# Seventeen Questions on a Three-Helix Binder for FliS

The target is the flagellar secretion chaperone FliS from Pseudomonadota, a helical protein that holds flagellin subunits before export. The structures and the effects on binding alike come from a prediction model judging the interface; none is measured.

Target sequence: MNGLQAYQRVNTQTSIVDADPHKLIQLLYDGALERINMAKARMQAKDFEGKGRLISKTMEIVGGLRSFLDFEKGGELAERLETLYDYMERTLFEANRYNDAAKLDEVARLLRQIKEGWDGIRGEVLSGQQAAV

Starting binder sequence: MSKKDKFLSPEIIAFLIGGLIFFLKMMEEAKKSDDKEEVKEYLKAAKEKYKEQKKLKKKYGKDNPIVDKLFKIVLDFLEDLMDYMKEKIEKL

Folding the sequences together gives this model.
Amino acid sequence: MNGLQAYQRVNTQTSIVDADPHKLIQLLYDGALERINMAKARMQAKDFEGKGRLISKTMEIVGGLRSFLDFEKGGELAERLETLYDYMERTLFEANRYNDAAKLDEVARLLRQIKEGWDGIRGEVLSGQQAAV
Amino acid sequence: MSKKDKFLSPEIIAFLIGGLIFFLKMMEEAKKSDDKEEVKEYLKAAKEKYKEQKKLKKKYGKDNPIVDKLFKIVLDFLEDLMDYMKEKIEKL
């Protein structure tokens, strides 16, 4: 099975039941992690312009996550995470300015930790105990 | 627009999810491929997905800044995917 066939299978499996806001947030975390990996590869290849674009887009995702979480949860979850979001944005800025791959690794670590917590909350939302849609 | 109308309906959420899943899956497949013509096929599919998502952004984001921003994020991911594919095609 090639990649187009694999994509088509995934696309046909997506339904409105699976189209909940918490799944969207999980995918935004996954996208941010992938973009960080791409930025590290560009930095290693000394493509600093491409790296800078990818880091800037990653900062936009972090901002989007804050806005979306405020909308969906009335700000409670985003408030708990605000210090981490601020730290991640500052750390991304510094990683870009100083071409510091370790700072990119640190942001990736934090995103994975937040995502793991979010994956557990998604199960509770689907059961209806914490659904605030 | 009222809060109950076009704002983050299940339909809109499904379109956004579809775009992000496409990005993640096709990025994985493009990274694995060593076949130039296969990656060219992936790029064609990515361009088609980008056009589809752009139409959705215009349709659903016109009166909702949050929806507009989310579709912009998806479009930006698809641009990164296409850029990666173009560079890989040049290297293969």
């Amino acid at each position: 099975m090639n990649g187009l066939q694999a994509y088509q299978r995934v696309n046909t499996q997506t339904s409105i039941v699976d189209a909940d806001p918490h799944k969207l947030i999980q995918l935004l975390y996954d996208g941010a992690l992938e973009r960080i990996n791409m930025a590290k590869a560009r930095m290693q290849a000394k493509d600093f312009e491409g790296k800078g674009r990818l880091i800037s887009k990653t900062m936009e995702i972090v901002g989007g996550l804050r806005s979306f979480l405020d909308f969906e949860k009335g700000g409670e979850l985003a408030e708990r995470l605000e210090t981490l979001y601020d730290y991640m944005e500052r750390t991304l800025f510094e990683a870009n300015r100083y071409n510091d791959a370790a700072k990119l690794d640190e942001v990736a670590r934090l995103l994975r930790q937040i995502k793991e917590g979010w994956d557990g909350i998604r199960g509770e939302v689907l059961s209806g105990q914490q659904a605030a849609v | 627009m009222s809060k109950k109308d076009k704002f983050l309906s299940p339909e809109i959420i499904a379109f956004l999810i579809g775009g992000l899943i496409f990005f993640l899956k096709m990025m994985e497949e493009a990274k694995k491929s060593d076949d130039k013509e296969e990656v060219k096929e992936y790029l064609k599919a990515a361009k088609e997905k980008y056009k589809e998502q752009k139409k959705l952004k215009k349709k659903y984001g016109k009166d909702n800044p949050i929806v507009d921003k989310l579709f912009k994020i998806v479009l930006d991911f698809l641009e990164d995917l296409m850029d990666y594919m173009k560079e890989k095609i040049e290297k293969l």

The starting design is a 92-residue minibinder with a short leading loop and three helices. Helix 1 is its greasy face: the binder's Ile13, Leu16, Ile17 and Leu20 lie along the target's Ala19 to Leu28, while Ile21 and Phe22 reach the target's Val10 and Tyr7. Helix 2 sits near the target's first residues, with the binder's Tyr42 at Gly3 and Lys49 at Tyr7. Helix 3 mixes Phe77, which packs on the target's Gly31, Arg35 and Ile61, with charged residues: Lys72 pairs with Glu60, Asp80 with Arg35 and Lys57, and Glu87 with Arg42.

Each candidate below is built on the running best at that point, which at first is the starting design.

1. Q: A candidate carries L8F in the leading loop and I13L early in helix 1. What happens to computed binding?

A: It goes up, and both swaps are carried forward. Leu13 keeps the contacts Ile13 has with the target's Ala19, Asp20 and Pro21, and adds Leu24. Phe8 loses the steady packing Leu8 has on the target's Phe68, and neighbouring Phe7 lets go of Phe71. The extra greasy contact at position 13 probably helps, though the pair is only tested together.

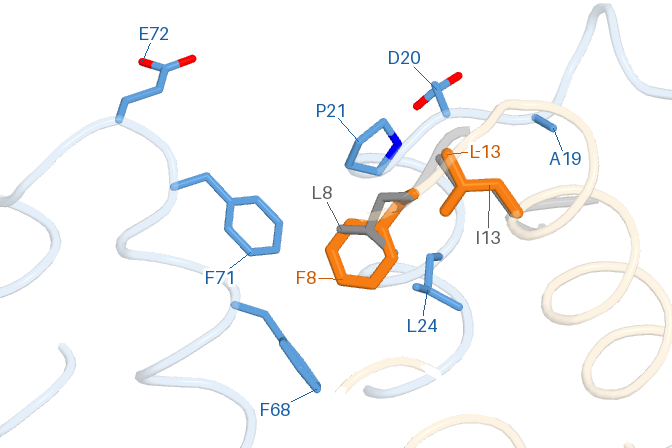
Close-up of I13L and L8F, old side chains gray, new ones orange, and target residues including Ala19, Pro21, Leu24 and Phe68 blue. These views use one predicted model apiece and draw its polar contacts as dashes; the description keeps to bonds found in a majority of the models.

2. Q: The next candidate pairs F23T with K31R, both on helix 1. Is it expected to help or hurt?

A: It is expected to hurt, so the running best stays. Phe23 packs on the target's Glu34, whereas Thr23 holds no steady contact. Arg31 keeps the salt bridge that Lys31 makes with the same Glu34, as its unchanged charge allows. Contacts from the binder's Leu20, Leu24 and Met27 also thin out. The likeliest reason is that threonine is too small to replace phenylalanine's packing.

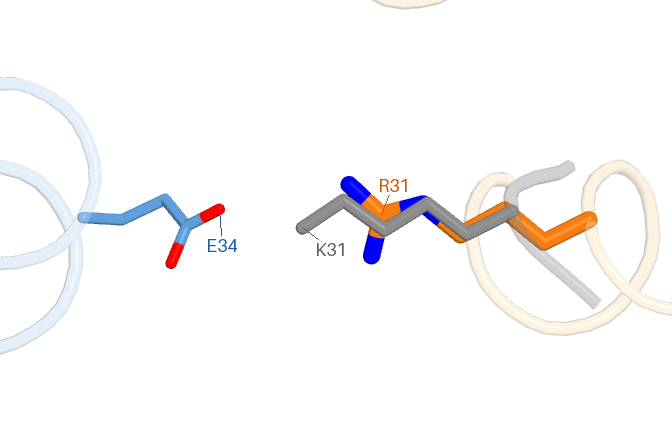
Close-up of K31R beside the target's Glu34.

3. Q: I21A shortens a side chain in the middle of helix 1, and E48M replaces a charge on helix 2. How does the candidate fare?

A: Predicted binding is stronger, and both swaps join the running best. Ile21 packs on the target's Leu27; the smaller Ala21 touches Thr14 instead. Glu48 has no steady partner, but Met48 packs on the target's Leu4 and Tyr7. Nearby, the binder's Glu29 gains a salt bridge with Arg9. A plausible reason is that an idle charge gives way to a greasy side chain beside greasy neighbours, but the pair doesn't show which swap matters more.

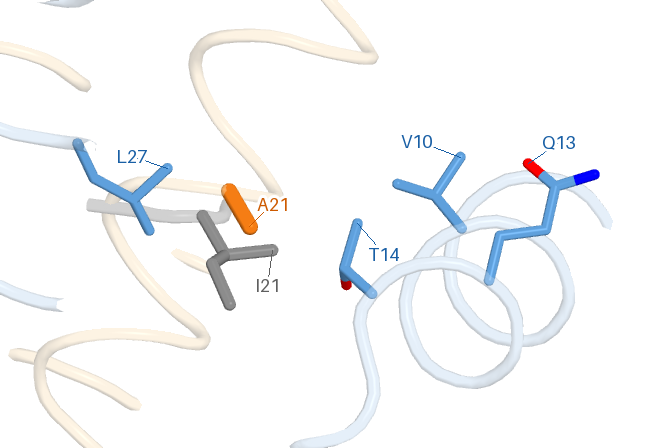
Close-up of I21A with the target's Val10, Gln13, Thr14 and Leu27.

4. Q: P10K changes the start of helix 1, and F77N changes the middle of helix 3. Which way does computed binding move?

A: Down, and neither swap is kept. At position 10, proline and lysine alike only graze the target's Ala19. At position 77 the change is larger: Phe77 packs on the target's Gly31, Arg35 and Ile61, while Asn77 keeps only a hydrogen bond to Arg35. The binder's Glu79 gains a salt bridge with Lys57, evidently not enough to compensate. Asparagine is probably too small and polar to replace the aromatic ring's packing.

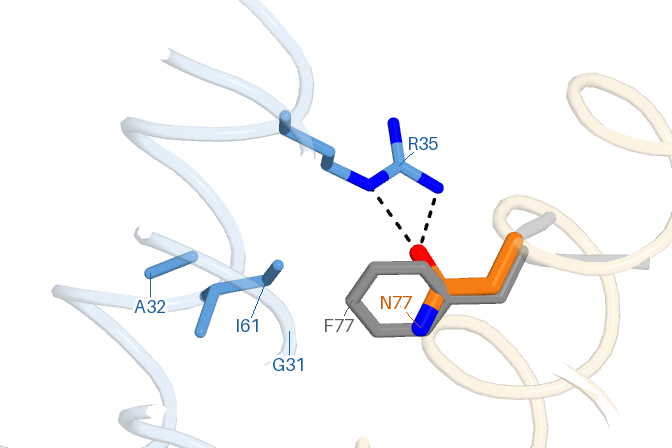
Close-up of F77N with the target's Gly31, Ala32, Arg35 and Ile61.

5. Q: L20F enlarges a side chain on helix 1, and E41L removes a charge on helix 2. Is this candidate stronger or weaker?

A: Predicted binding is much weaker, and the running best is unchanged. Phe20 keeps Leu20's contacts with the target's Leu27 and Leu28 and even adds Leu24. Leu41 still packs on the target's Asn2 but gives up the hydrogen bond Glu41 makes to the backbone of Gly3. Tyr42 on the binder also loses Ala6. Phenylalanine's extra bulk may fit poorly, but the contacts don't account for so large a drop.

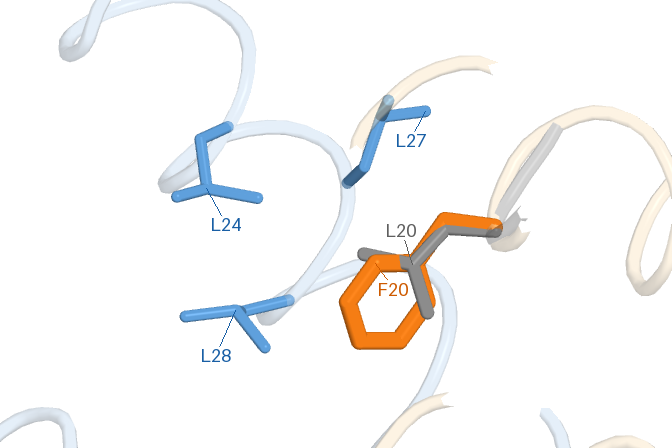
Close-up of L20F with the target's Leu24, Leu27 and Leu28.

6. Q: L13M and K25W both fall on helix 1. What does the model make of them together?

A: The candidate is expected to hurt, and it is set aside. Met13 touches the same four target residues as Leu13: Ala19, Asp20, Pro21 and Leu24. Trp25 keeps Lys25's contact with the target's Val10 but trades Thr14 for Gln13. Elsewhere, the binder's Ile17 shifts from Ile16 to Val17, and Glu29 loses its salt bridge with Arg9. These changes are modest, and they don't settle which swap is responsible.

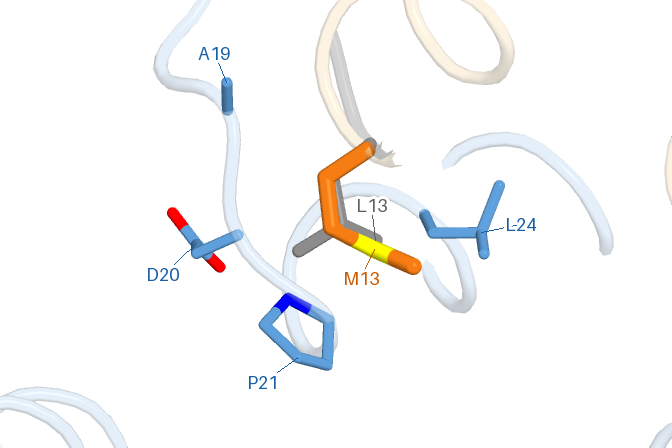
Close-up of L13M with the target's Ala19, Asp20, Pro21 and Leu24.

7. Q: A30S is a small change on helix 1, and F77L returns to the middle of helix 3. Does computed binding shift?

A: Hardly at all, so the running best stands. Residue 30 has no steady target contact as either alanine or serine. Leu77 gives up the target's Gly31 but still packs on Arg35 and Ile61. The binder's Phe23 adds Met38, and the backbone of Asp76 gains a hydrogen bond to Arg35. Leucine is smaller than phenylalanine but still greasy, which probably lets it do much the same job.

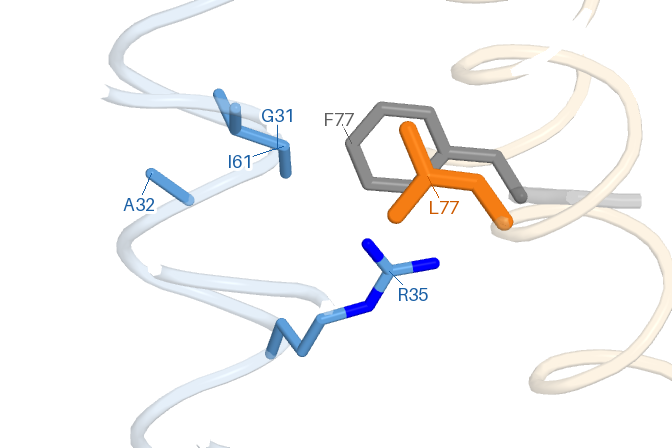
Close-up of F77L with the target's Gly31, Ala32, Arg35 and Ile61.

8. Q: M26W puts a large ring on helix 1, and D80Y removes an acid from helix 3. What is the forecast?

A: Predicted binding is far weaker, and both swaps are dropped. In the running best, Met26 packs on the target's Val10, while Asp80 forms salt bridges with Arg35 and Lys57 and touches Met38. The model can't place the new candidate with confidence, so its own contacts can't be read. One likely cost is the acid itself: tyrosine has no negative charge to offer those two basic residues.

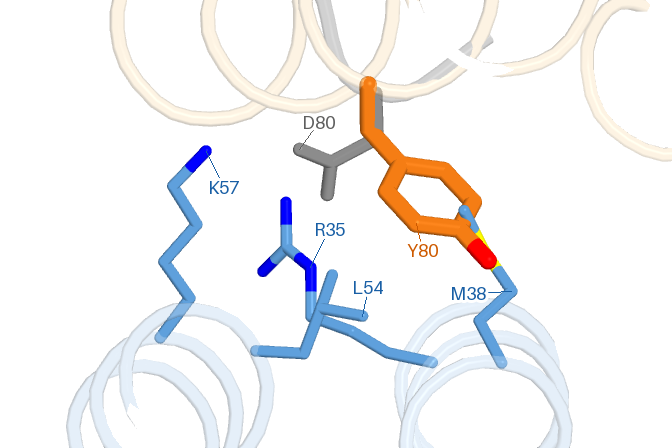
Close-up of D80Y, the variant laid onto the earlier design's pose, with the target's Arg35, Met38, Leu54 and Lys57.

9. Q: D5E lengthens an acid in the leading loop, and L13T alters the start of helix 1 again. Is the pair expected to help or hurt?

A: It is expected to hurt, and the running best carries on as before. Asp5 only brushes the target's Phe71, and Glu5 has no steady contact at all. Leu13 covers the target's Ala19, Asp20, Pro21 and Leu24, whereas Thr13 reaches only Ala19 and Asp20. Losing greasy surface at position 13 is the more natural explanation, since threonine is both smaller and more polar.

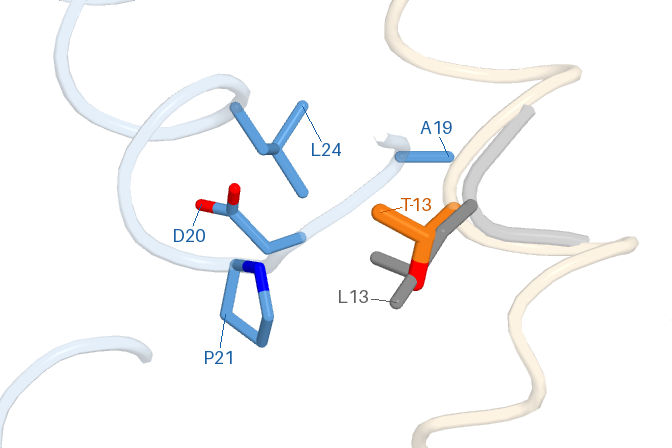
Close-up of L13T with the target's Ala19, Asp20, Pro21 and Leu24.

10. Q: K4D reverses a charge in the loop, and G18F turns the smallest residue on helix 1 into a large one. Where does computed binding go?

A: It goes down, and the candidate is not adopted. Lys4 packs on the target's Phe71, a contact Asp4 doesn't keep. Gly18 lies lightly against the target's Thr14 and Ile16, while Phe18 packs on Ser15. The binder's neighbouring Ile17 loses its hold on Ile16. A bulky ring may crowd a spot where glycine fits closely, though the lost loop contact could matter too.

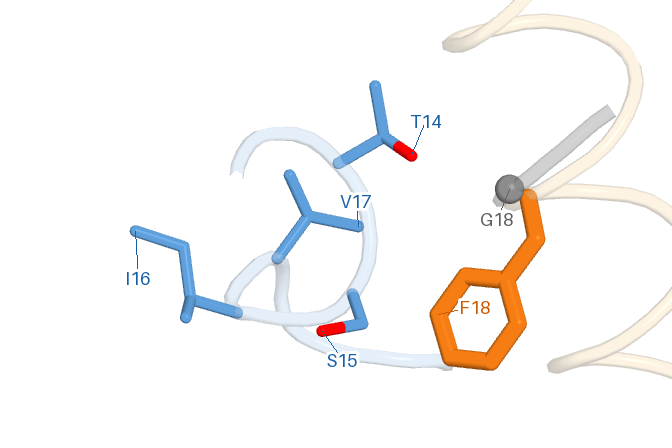
Close-up of G18F with the target's Thr14, Ser15, Ile16 and Val17.

11. Q: I17V trims a side chain on helix 1, and E41D shortens an acid on helix 2. Do these small changes register?

A: They do: predicted binding is stronger, and both swaps are carried forward. Val17 gives up the target's Ile16 but keeps Ala19, Lys23, Leu24 and Leu27. Asp41 still packs on the target's Asn2, without Glu41's hydrogen bond to the backbone of Gly3. The binder's Phe8 now packs on Pro21, and Lys44 on Gly3. Perhaps the slimmer valine lets neighbours settle closer, but the two swaps can't be separated.

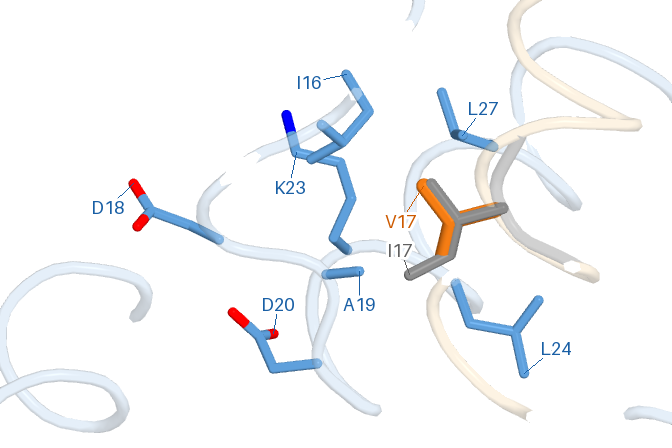
Close-up of I17V with target residues including Ile16, Ala19, Lys23, Leu24 and Leu27.

12. Q: K31M removes a charge from helix 1, while K44R keeps one on helix 2. How does this candidate compare?

A: Its predicted binding is far weaker, so the running best holds. Lys31 makes a salt bridge with the target's Glu34, and Met31 merely grazes that residue. On helix 2, Lys44 packs on the target's Gly3, but Arg44 does so only faintly. The missing salt bridge is the clearer loss, since methionine carries no charge to answer the glutamate.

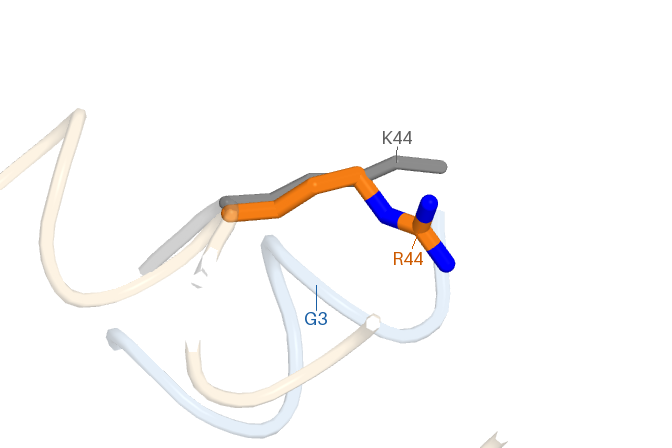
Close-up of K44R beside the target's Gly3.

13. Q: K69Q and F77S both sit on helix 3. What does the pair do to computed binding?

A: It lowers it, and neither swap is kept. Residue 69 makes only light contact as lysine or glutamine, near the target's Gly63 and Gly64. Ser77 replaces Phe77's packing on Gly31, Arg35 and Ile61 with a lone hydrogen bond to Arg35. The binder's Leu70 and Ile73 do gain Leu28. Serine, small and polar, probably leaves too little greasy contact at position 77.

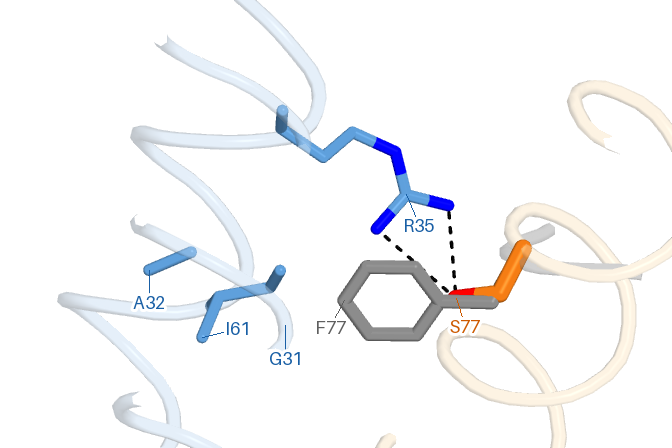
Close-up of F77S with the target's Gly31, Ala32, Arg35 and Ile61.

14. Q: L24T is a swap on helix 1, and D41Q one on helix 2. Is the result stronger or weaker?

A: Much weaker, by prediction, and the running best is retained. The binder's Leu24 packs on the target's Leu27 and Asp30, while Thr24 has no steady contact. Gln41 keeps Asn2 and gains a hydrogen bond to the backbone of Gly3. Lys25, Met27 and Lys44 on the binder each lose a contact. The loss of leucine's greasy packing is the likelier cause, though the swaps aren't tested apart.

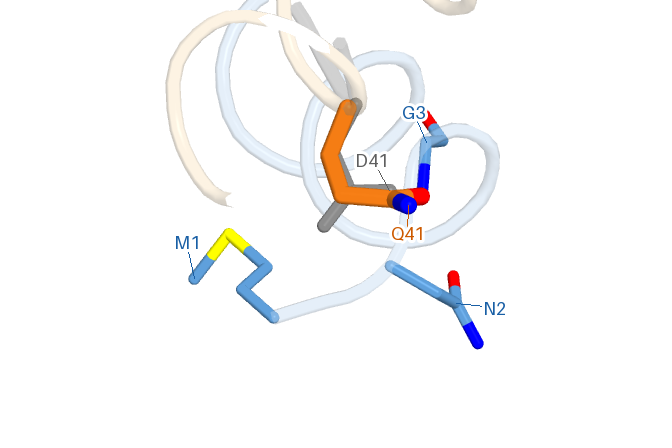
Close-up of D41Q with the target's Met1, Asn2 and Gly3.

15. Q: F23Y adds a hydroxyl on helix 1, and E29Q removes a charge further along it. What follows?

A: A large predicted drop, which leaves the running best in place. Tyr23 still packs on the target's Glu34, just as Phe23 does. Glu29 forms a salt bridge with the target's Arg9, whereas Gln29 only skims Arg9, Val10 and Gln13. The lost charge pairing may contribute, but the contacts don't explain the full size of the fall.

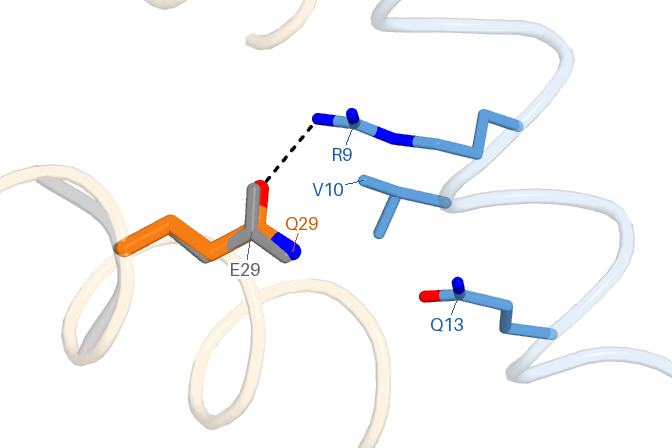
Close-up of E29Q with the target's Arg9, Val10 and Gln13.

16. Q: K72Q and F77R change two residues on helix 3, one losing a charge and one gaining it. What is the outcome?

A: Computed binding goes down sharply, and both swaps are discarded. In the running best, Lys72 forms a salt bridge with the target's Glu60, and Phe77 packs on Gly31, Arg35 and Ile61. The model finds no trustworthy placement for the candidate, so its new contacts remain unknown. A reasonable inference is that charge works against it twice: glutamine can't pair with Glu60, and Arg77 would face the like-charged Arg35.

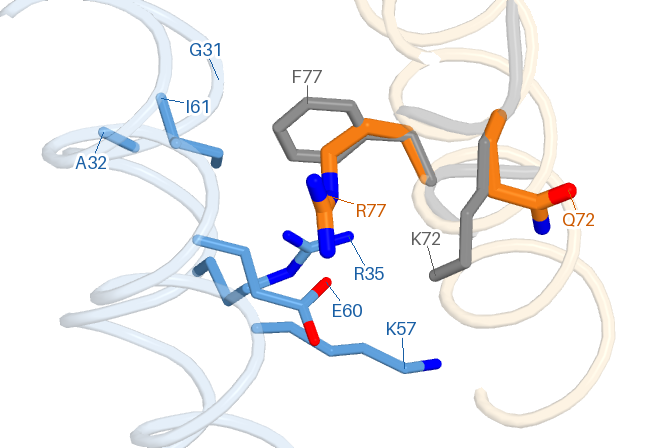
Close-up of F77R and K72Q, the variant laid onto the earlier design's pose, with target residues including Arg35, Glu60 and Ile61.

17. Q: A21Q enlarges a residue on helix 1, and I73Y puts a ring on helix 3. Does the candidate displace the running best?

A: No; its computed binding is about level, so neither swap is carried forward. Gln21 keeps Ala21's contact with the target's Thr14 and adds Leu27. Tyr73 holds on to Ile61, adds Gly64 and Phe68, and makes a hydrogen bond to the backbone of Glu60. Against that, the binder's Glu29 loses its salt bridge with Arg9. Gains and losses may roughly cancel.

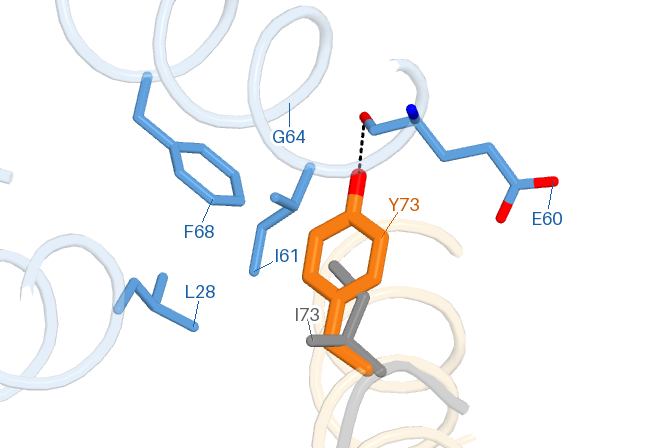
Close-up of I73Y with the target's Leu28, Glu60, Ile61, Gly64 and Phe68.

The overall best is therefore the candidate from question 11, which carries L8F, I13L, I17V, I21A, E41D and E48M. Its predicted binding is far stronger than the starting design's, and the model is confident of its interface.

Final binder sequence: MSKKDKFFSPEILAFLVGGLAFFLKMMEEAKKSDDKEEVKDYLKAAKMKYKEQKKLKKKYGKDNPIVDKLFKIVLDFLEDLMDYMKEKIEKL

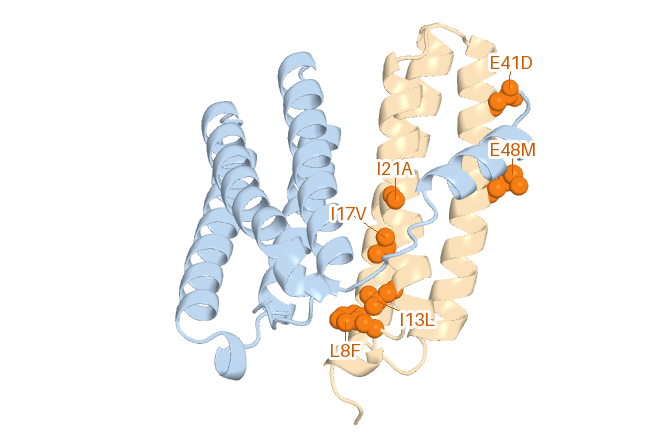
The whole final complex, target pale blue and binder pale orange, with the side chains that differ from the start as orange spheres.

What this target wants from a binder

The predictions favor a greasy first helix against the target's Ala19 to Leu28. Leucine suits position 13, where methionine and threonine both appear in weaker pairs. Leucine also looks best at 20 and 24, and valine serves at 17. Glycine at 18 and phenylalanine at 23 seem worth keeping, though every swap there is tested alongside another.

Position 77 gives the steadiest lesson. Near the target's Gly31, Arg35 and Ile61, phenylalanine or leucine holds up, while asparagine, serine and arginine all come in weaker candidates. A hydrogen bond to Arg35 doesn't appear to replace greasy contact.

Charges should answer the target's own: a base at 31 for Glu34, Lys72 for Glu60, and Asp80 for Arg35 and Lys57. Glu29's pairing with Arg9 is less certain, since one candidate loses it and stays level.

On helix 2, Met48 suits Leu4 and Tyr7. Asp41 belongs to a stronger pair, but the hydrogen bond to Gly3 is a poor guide there, being absent from that pair and present in a much weaker one. What the predictions advise against is small polar residues in the greasy patches, extra bulk where the fit is already close, and the loss of a paired charge.